Designing a minibinder against transcription elongation factor GreA

The target is GreA, a bacterial transcription elongation factor, here from Candidatus Colwellbacteria bacterium. The site is a largely helical surface, where charged side chains such as arginine and glutamate lie among alanines, a leucine and a tryptophan.

Target sequence: MAKEVKEYLTIEKKKELELELNNLKTVRRKEIADAIEWSKSLGDLAENAEYSQAREDQARCEARIGELETILQNAIITNSNESRNGVSVGSVVVVNNMESEEINTFTIVGSEEVDLDSGKISNESPLGSALLGKNEGDTVTFMAPKGQVNYKIKKIN

Starting design, a helical minibinder of 93 residues: SEEEYKREQKKFLAKKFAEMRKIIKEEEDEEVKEQLQDLRIAFMAAPNYKSAEKAFERMEKQNENFHEKVRELGREFLEELEEFEREMRRRLR

Predicted structure:
Amino acid sequence: MAKEVKEYLTIEKKKELELELNNLKTVRRKEIADAIEWSKSLGDLAENAEYSQAREDQARCEARIGELETILQNAIITNSNESRNGVSVGSVVVVNNMESEEINTFTIVGSEEVDLDSGKISNESPLGSALLGKNEGDTVTFMAPKGQVNYKIKKIN
Amino acid sequence: SEEEYKREQKKFLAKKFAEMRKIIKEEEDEEVKEQLQDLRIAFMAAPNYKSAEKAFERMEKQNENFHEKVRELGREFLEELEEFEREMRRRLR
């Protein structure tokens, strides 16, 4: 069974790789072909060295093109690599219940995407709203049906 | 004649590319080596001054990490190529 390799990219990185691919296909490939033809016109010894090197460069160019095409075909776009200034909608938050020491993971979502079995909680819920805007290391307090609960934020993804 | 110009151009460029190949072989920094290889290919593809200058400017603009050593070698090559062309125009008038 073959394992599929997934590539996780920001949108910015994806655009960078697309530009590289386009340059390789529209500029560099032709440059190398022209260099190969010019090197063939040089005669015996120079033709051998310059021609051989140009053919190696051709192989590297084609390999890089294939690599980039594979990366871009398998790419999964992730959210920004910009610094986050606290919990927001879309954040994955790892918390520690300060009394029980239990570790829980929640994803803050809009009310239409709530899925309590997978830990997706509404930004409008008592817990979700208490987490919004908080930073790693902060303590949040919210009212649950059985009383007040205190969580400490361990990690924000 | 144009045939004489092309013969002299091939001799000039073959010498310069052989020198560049030696520099690349002796270079220890892999990023610089790769940039020098790219430069060599671009100049081989564009063997007259105008074309080479344009190719060089494109490379500088497109590579935010263009190493100063590569830039200096490229400018030196362009300077020598321009001088070669100027001398050939004088000789073959």
């Amino acid at each position: 069974m073959a394992k599929e390799v997934k590539e996780y990219l920001t949108i910015e990185k994806k655009k960078e790789l697309e530009l590289e691919l386009n340059n390789l296909k529209t500029v560099r490939r032709k440059e190398i072909a022209d260099a190969i033809e010019w090197s063939k016109s040089l005669g015996d010894l120079a033709e051998n060295a310059e021609y051989s090197q140009a053919r190696e460069d051709q192989a590297r160019c084609e390999a890089r093109i294939g690599e980039l095409e594979t990366i871009l075909q398998n790419a999964i776009i992730t959210n920004s690599n910009e610094s986050r200034n606290g919990v927001s909608v879309g954040s994955v938050v790892v918390v520690n219940n300060m009394e029980s020491e239990e570790i829980n993971t929640f994803t803050i979502v809009g009310s239409e995407e709530v899925d309590l079995d997978s830990g997706k909680i509404s930004n409008e819920s008592p817990l979700g709203s208490a987490l919004l805007g908080k930073n790693e290391g902060d303590t949040v307090t919210f009212m649950a049906p059985k009383g007040q609960v205190n969580y400490k934020i361990k990690k924000i993804n | 004649s144009e045939e004489e110009y092309k013969r002299e151009q091939k001799k000039f460029l073959a010498k310069k590319f052989a020198e560049m190949r030696k520099i690349i072989k002796e270079e220890e920094d892999e990023e610089v080596k790769e940039q020098l290889q790219d430069l060599r290919i671009a100049f081989m593809a564009a063997p007259n001054y105008k074309s080479a200058e344009k190719a060089f400017e494109r490379m500088e603009k497109q590579n935010e990490n263009f190493h100063e050593k590569v830039r200096e070698l490229g400018r030196e090559f362009l300077e020598e190529l321009e001088e070669f062309e100027r001398e050939m125009r004088r000789r073959l008038r």

All structures and outcomes here are computed, so each verdict reflects a prediction rather than a laboratory measurement. Each variant is made from the current lead, the best design so far, and compared with it. Replacements are always in the binder.

The binder's Phe66 sits in a loop and has no steady contact with the target. Is Phe66Tyr worth synthesizing if the goal is tighter binding? Probably not; predicted binding looks unchanged, and the starting design remains the lead. Tyrosine makes no steady contact either, so its added hydroxyl seems to have little to offer. Elsewhere, the binder's Arg21 loses touch with target Ala49, and its Ile41 with target Ala35 and Ala54, at no evident cost.

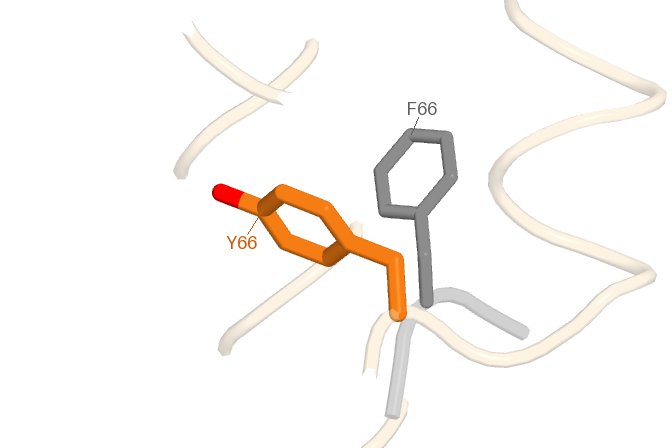
Phe66Tyr is shown with the old side chain in gray and the new in orange; target residues, blue in these close-ups, are too distant to be drawn here. Only one of the repeated predictions is pictured each time, with dashes for its possible hydrogen bonds; a bond that most other predictions lack is treated as absent in the text.

In the binder's second helix, Arg40 forms salt bridges with target Glu50 and Asp57 and lies against Gln53, while Ala42 grazes target Glu31. Is Arg40Glu/Ala42Val a stronger binder? No, it is predicted to be far weaker, and it is dropped. The model cannot place it reliably on the target. Reversing the charge at position 40 would turn attraction to the target's acids into repulsion, a likely cause, though the valine may contribute.

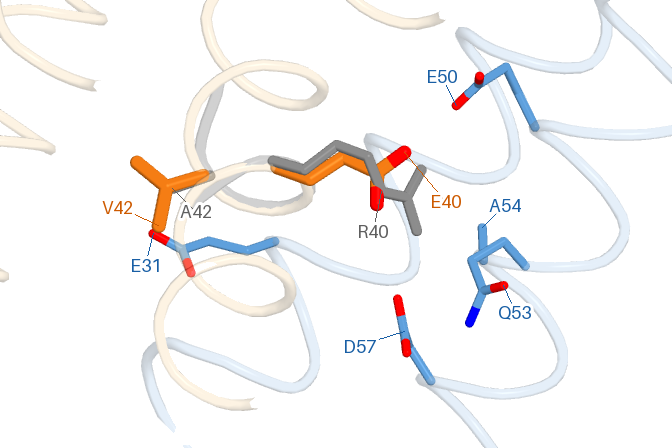
Arg40Glu/Ala42Val is laid onto the lead's pose beside target Glu31, Glu50, Gln53 and Asp57.

Ala18, in the binder's first helix, just brushes target Glu50, and Ala45, in the second, rests against target Glu31. Gain, loss or no change from Ala18Val/Ala45Val? A predicted loss, so the lead stands. No dependable bound arrangement emerges. Valine is branched, bulkier than alanine and less comfortable in a helix, so it may crowd either spot, but the pair does not reveal which.

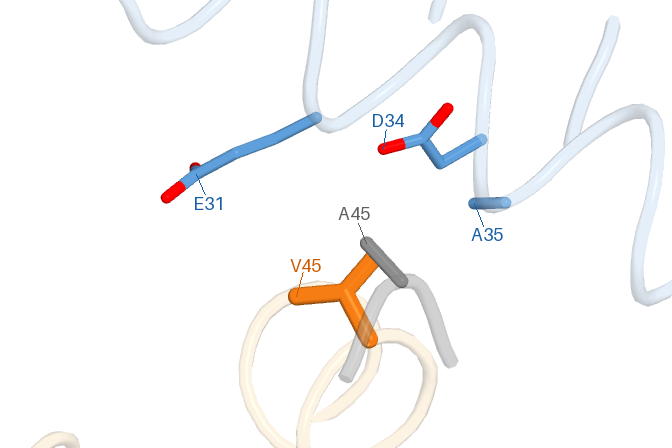
Ala45Val is shown with target Glu31, Asp34 and Ala35.

Along the binder's first helix, Lys10 lies against target Ser41, and Arg21 rests on target Ala49 while pairing with Glu50. Can we order Lys10Arg/Arg21Ile without worrying about losing binding? No, binding is expected to drop sharply, and the variant is set aside. Its position on the target becomes uncertain. Isoleucine cannot form the salt bridge to Glu50, and arginine, though still positive, has a broader tip than lysine. Either could be responsible.

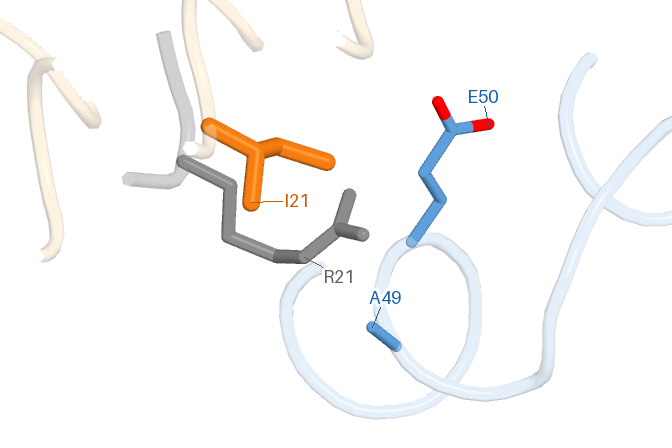
Arg21Ile is shown with target Ala49 and Glu50.

The binder's Arg40 bridges target Glu50 and Asp57 and leans on Gln53. Is Arg40Lys worth making for tighter binding? Yes, the prediction is better, and this variant becomes the lead. Lysine keeps the salt bridge to Glu50, gives up the one to Asp57 and forms a hydrogen bond with Gln53. A positive charge appears to suit this acidic patch, and the slimmer side chain may fit it more easily.

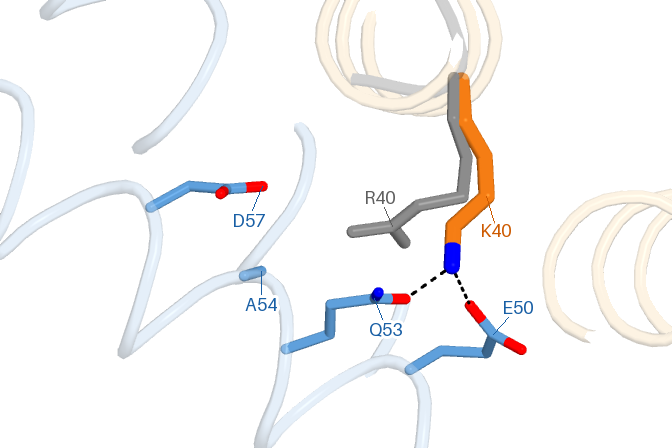
Arg40Lys is shown with target Glu50, Gln53, Ala54 and Asp57.

Asp29 lies in a binder loop with no lasting target contact. Does Asp29Asn make a stronger binder? No, it is predicted to bind about as well, and the lead is unchanged. Asparagine also stays clear of the target, which probably explains why removing the charge matters so little. The binder's Met44 loses its contact with target Trp38 without a clear penalty.

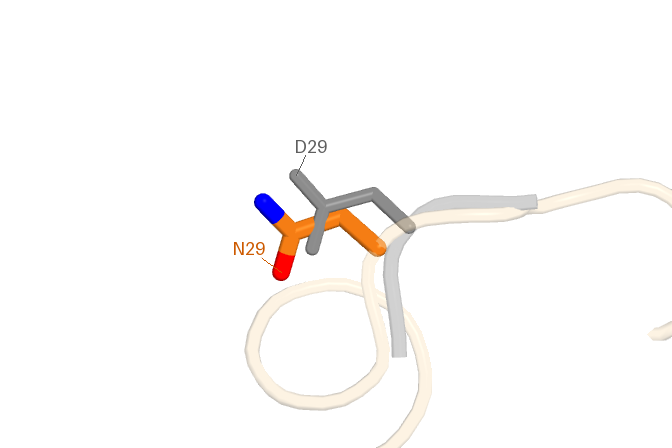
Asp29Asn is shown with no target residue near enough to draw.

In the current lead, Lys10 donates a hydrogen bond to the backbone of target Ser41 and lies against Ser41 and Leu42. The binder's Ala42 skims target Arg28 and Glu31. Gain, loss or no change from Lys10Glu/Ala42Ile? A large predicted loss, and neither replacement is kept. The model finds no convincing way to dock this variant. Glutamate cannot donate lysine's hydrogen bond, and isoleucine adds bulk close to the target, so both are plausible causes.

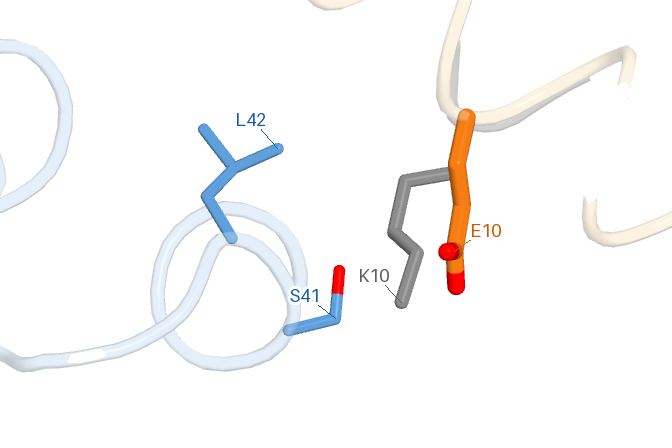
Lys10Glu is laid onto the lead's pose beside target Ser41 and Leu42.

Ala14, in the binder's first helix, lightly touches target Trp38 and Leu42. Ile41, in the second, nestles among target Arg28, Ile32, Ala35, Ala54 and Asp57. Can we order Ala14Arg/Ile41Arg without risking binding? No, a steep fall is predicted, and the lead stays. The complex is no longer modelled with confidence. A long, charged arginine probably struggles to fit the partly nonpolar hollow around position 41, especially near target Arg28, although the arginine at 14 could also interfere.

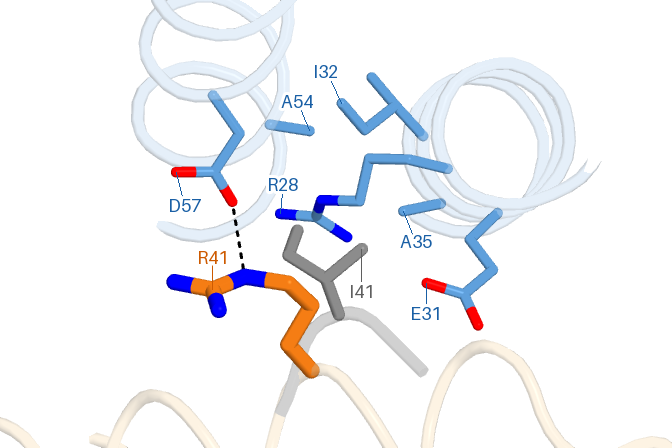
Ile41Arg is shown with target Arg28, Ile32, Ala35, Ala54 and Asp57.

The binder's Phe17, in the first helix, lies against target Trp38, and Arg21 contacts target Ala49 and Glu50. Is Phe17Gly/Arg21Val worth synthesizing for tighter binding? No, it is predicted to bind far worse and is discarded. No trustworthy placement is found. The pair removes both an aromatic contact and a salt bridge, and glycine may loosen the helix as well; these effects cannot be separated.

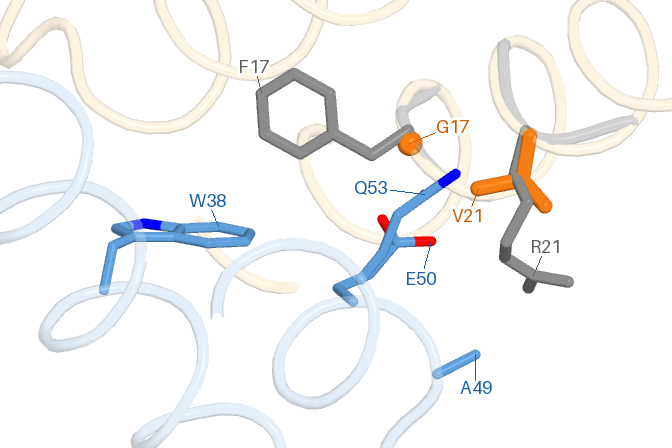
Phe17Gly/Arg21Val is laid onto the lead's pose beside target Trp38, Ala49, Glu50 and Gln53.

The binder's Ala45 sits directly against target Glu31. Is Ala45Glu a stronger binder? No, it is predicted to be much weaker, so alanine stays. The model cannot settle on a bound position, and here a single replacement is responsible. Glutamate would bring extra bulk and a negative charge up against target Glu31 and near Asp34. Together with the earlier variant carrying valine here, this suggests a spot with little spare room.

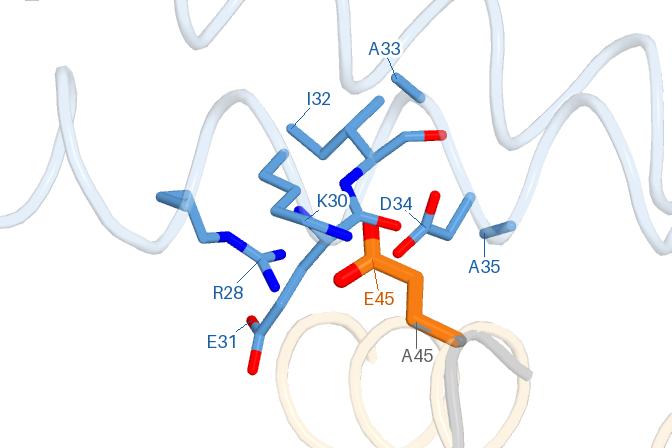
Ala45Glu is laid onto the lead's pose among target residues including Glu31, Asp34 and Ala35.

The binder's Ala14 has only a glancing contact with target Trp38 and Leu42, as its Ala42 has with target Arg28 and Glu31. Gain, loss or no change from Ala14Val/Ala42Asp? A computed loss, and the lead holds. Val14 settles against target Leu42, and Asp42 forms a salt bridge with Arg28 but also comes close to the like-charged Glu31. The binder's Met44 gains a contact with target Glu50, while its Arg58 loses target Val27 and its Gln62 loses a hydrogen bond to target Asn23. Repulsion and these losses may outweigh the new contacts.

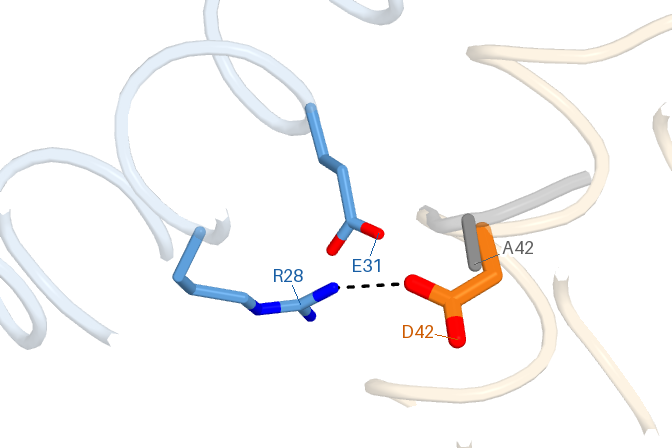
Ala42Asp is shown with target Arg28 and Glu31.

Arg58, in the binder's third helix, rests on target Val27 and forms a salt bridge with Glu31. Can we order Arg58Tyr without worrying about losing binding? Yes, binding is expected to hold steady, though the variant does not displace the lead. Tyrosine keeps the Val27 contact and trades the salt bridge for a hydrogen bond to target Asn23, while the binder's Gln62 loses its own bond to Asn23. The exchanges seem roughly to cancel.

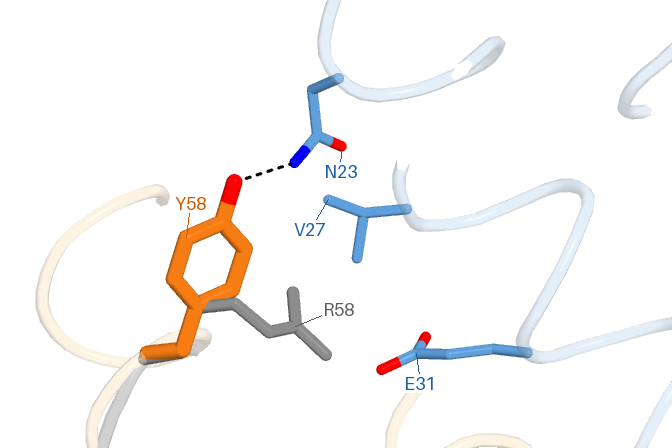
Arg58Tyr is shown with target Asn23, Val27 and Glu31.

Gln37, in the binder's second helix, makes a hydrogen bond to target Asp57. Is Gln37Arg worth making if we want tighter binding? Yes, likely so: the prediction improves, and this is the new lead. Arginine forms a salt bridge with Asp57 and lies against target Arg60. The charge pairing and added contact probably outweigh the repulsion between the arginines.

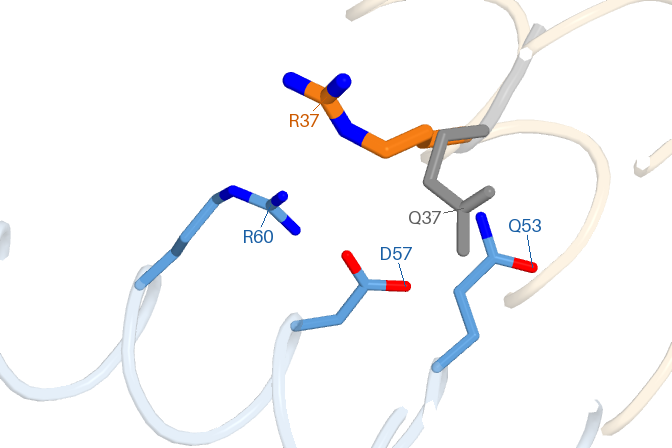
Gln37Arg is shown with target Gln53, Asp57 and Arg60.

The binder's Ile41 is surrounded by target Arg28, Glu31, Ile32, Ala35, Ala54 and Asp57, and its Ala45 meets target Glu31. Is Ile41Trp/Ala45Gln a stronger binder? No, it is predicted to be far weaker and is not kept. The model offers no reliable complex. Both replacements enlarge side chains already pressed against the target, so crowding at one or both is the likely explanation.

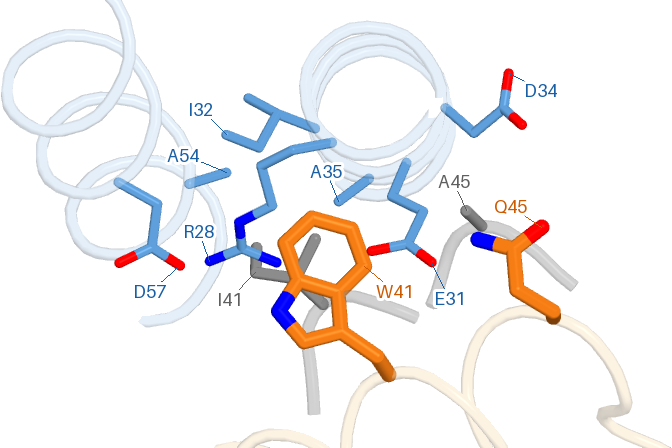
Ile41Trp/Ala45Gln is shown with target Arg28, Glu31, Ile32, Asp34, Ala35, Ala54 and Asp57.

Neither Tyr49, in the binder's third helix, nor Leu81, in its fourth, touches the target consistently. Gain, loss or no change from Tyr49Glu/Leu81Ala? A predicted gain, and both replacements enter the lead. The new residues also make no steady target contact, and the binder's Gln62 loses its hydrogen bond to target Asn23. The contacts do not explain this result.

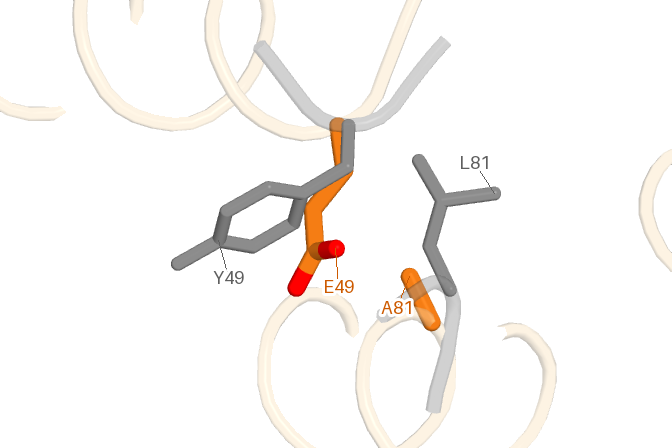
Tyr49Glu/Leu81Ala is shown with no target residue within drawing range.

The binder's Ile41 still fills the hollow lined by target Arg28, Ile32, Ala35 and their neighbors, while Met59, in the third helix, has no steady target contact. Can we order Ile41Ser/Met59Arg without fear of losing binding? Yes, binding is expected to improve, and the variant takes the lead. Ser41 forms a hydrogen bond with target Arg28, and Arg59 a salt bridge with target Glu31. The binder's Glu34 now pairs with target Arg28 and its Ala45 reaches target Asp34, although its Asp38 draws near the like-charged Glu31. A smaller residue at 41 may let the helix settle into these polar contacts, but neither replacement can be credited alone.

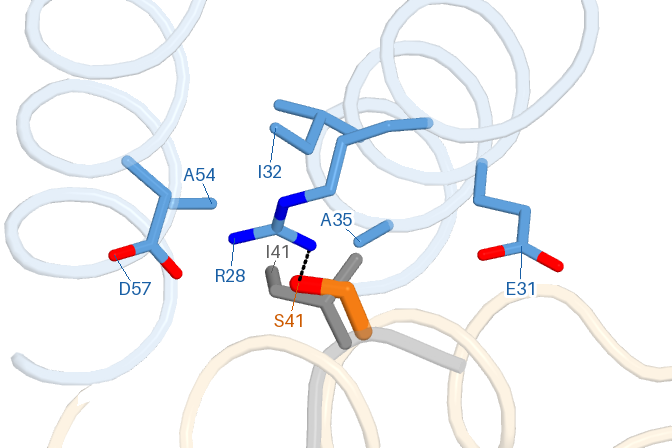
Ile41Ser is shown with target Arg28, Glu31, Ile32, Ala35, Ala54 and Asp57.

The binder's Phe17 rests on target Trp38, and its Arg59 pairs with target Glu31. Is Phe17Leu/Arg59Lys worth synthesizing for tighter binding? No, it is predicted to bind worse, and the lead is retained. Leucine still touches Trp38 and lysine still bridges to Glu31, so the contacts alone do not account for the drop. A flat ring may suit tryptophan better, or arginine may hold glutamate more effectively.

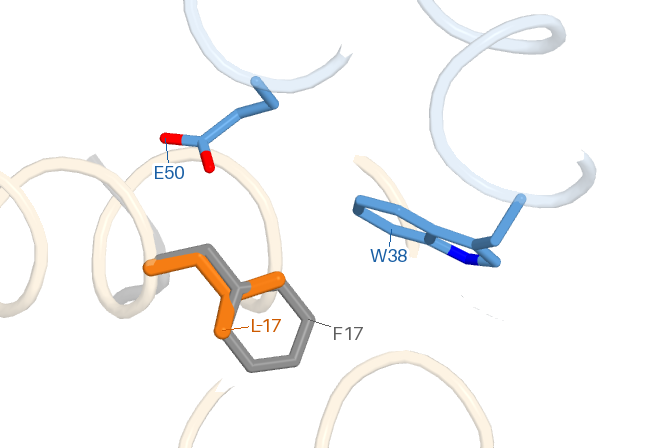
Phe17Leu is shown with target Trp38 and Glu50.

The binder's Lys10 makes a hydrogen bond to the backbone of target Ser41 and lies along Leu42. Is Lys10Leu a stronger binder? No, it is predicted to be far weaker, and lysine stays. The variant has no well-defined place on the target. Leucine offers nonpolar surface but lacks lysine's reach and amino group. Since the variants carrying arginine or glutamate here also fared badly, albeit with other replacements, the position may need lysine's particular shape and hydrogen bonding.

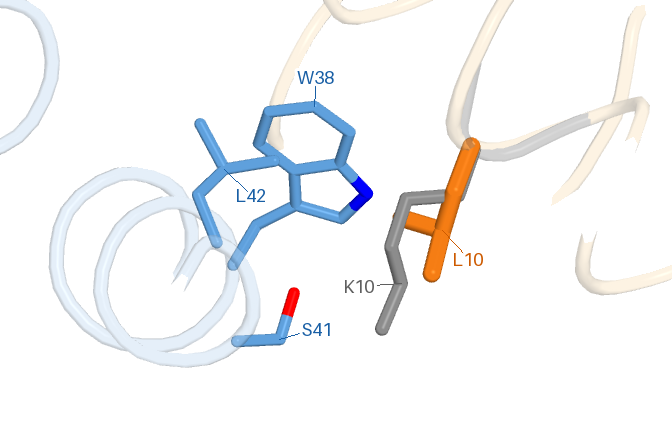
Lys10Leu is laid onto the lead's pose beside target Trp38, Ser41 and Leu42.

The best design overall carries Gln37Arg/Arg40Lys/Ile41Ser/Tyr49Glu/Met59Arg/Leu81Ala. Its predicted binding is far better than that of the starting design, and its interface is modelled with confidence.

Final design: SEEEYKREQKKFLAKKFAEMRKIIKEEEDEEVKEQLRDLKSAFMAAPNEKSAEKAFERREKQNENFHEKVRELGREFLEEAEEFEREMRRRLR

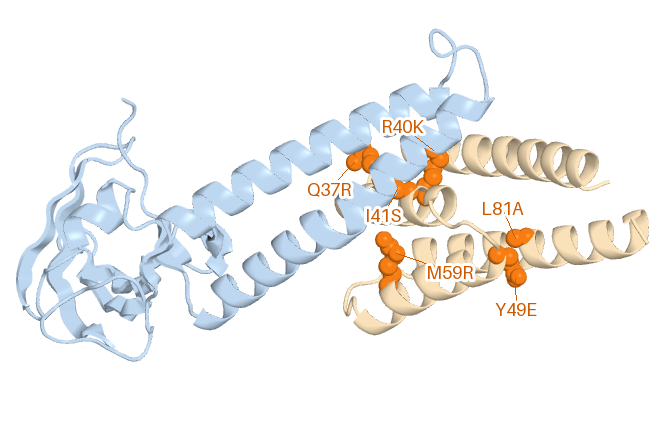
The final complex is shown with the target in pale blue, the binder in pale orange and the side chains that differ from the start as orange spheres.

For this target, the predictions favor a nonpolar patch flanked by well-placed charges. The binder's Leu13, Phe17 and Met44 cover target Trp38, and its Lys10 reaches the backbone of target Ser41. Positive side chains at binder positions 21 and 40 meet target Glu50, with lysine preferred at 40. Arginine is favored at 37, although in the final model it lies against target Arg60 and no longer bridges to Asp57. The binder's Glu34, Asp38 and Ser41 engage target Arg28, and its Arg59 pairs with target Glu31; the support for Ser41 and Arg59 is joint.

The predictions argue against leucine at binder position 10 and glutamate at 45. With less certainty, because the replacements came in pairs, they discourage a negative charge at 40, bulky residues at 41, loss of Phe17 or Arg21, and enlargement of the alanines at 14, 18, 42 and 45. Position 58 and loop positions 29 and 66 appear to tolerate the replacements tried.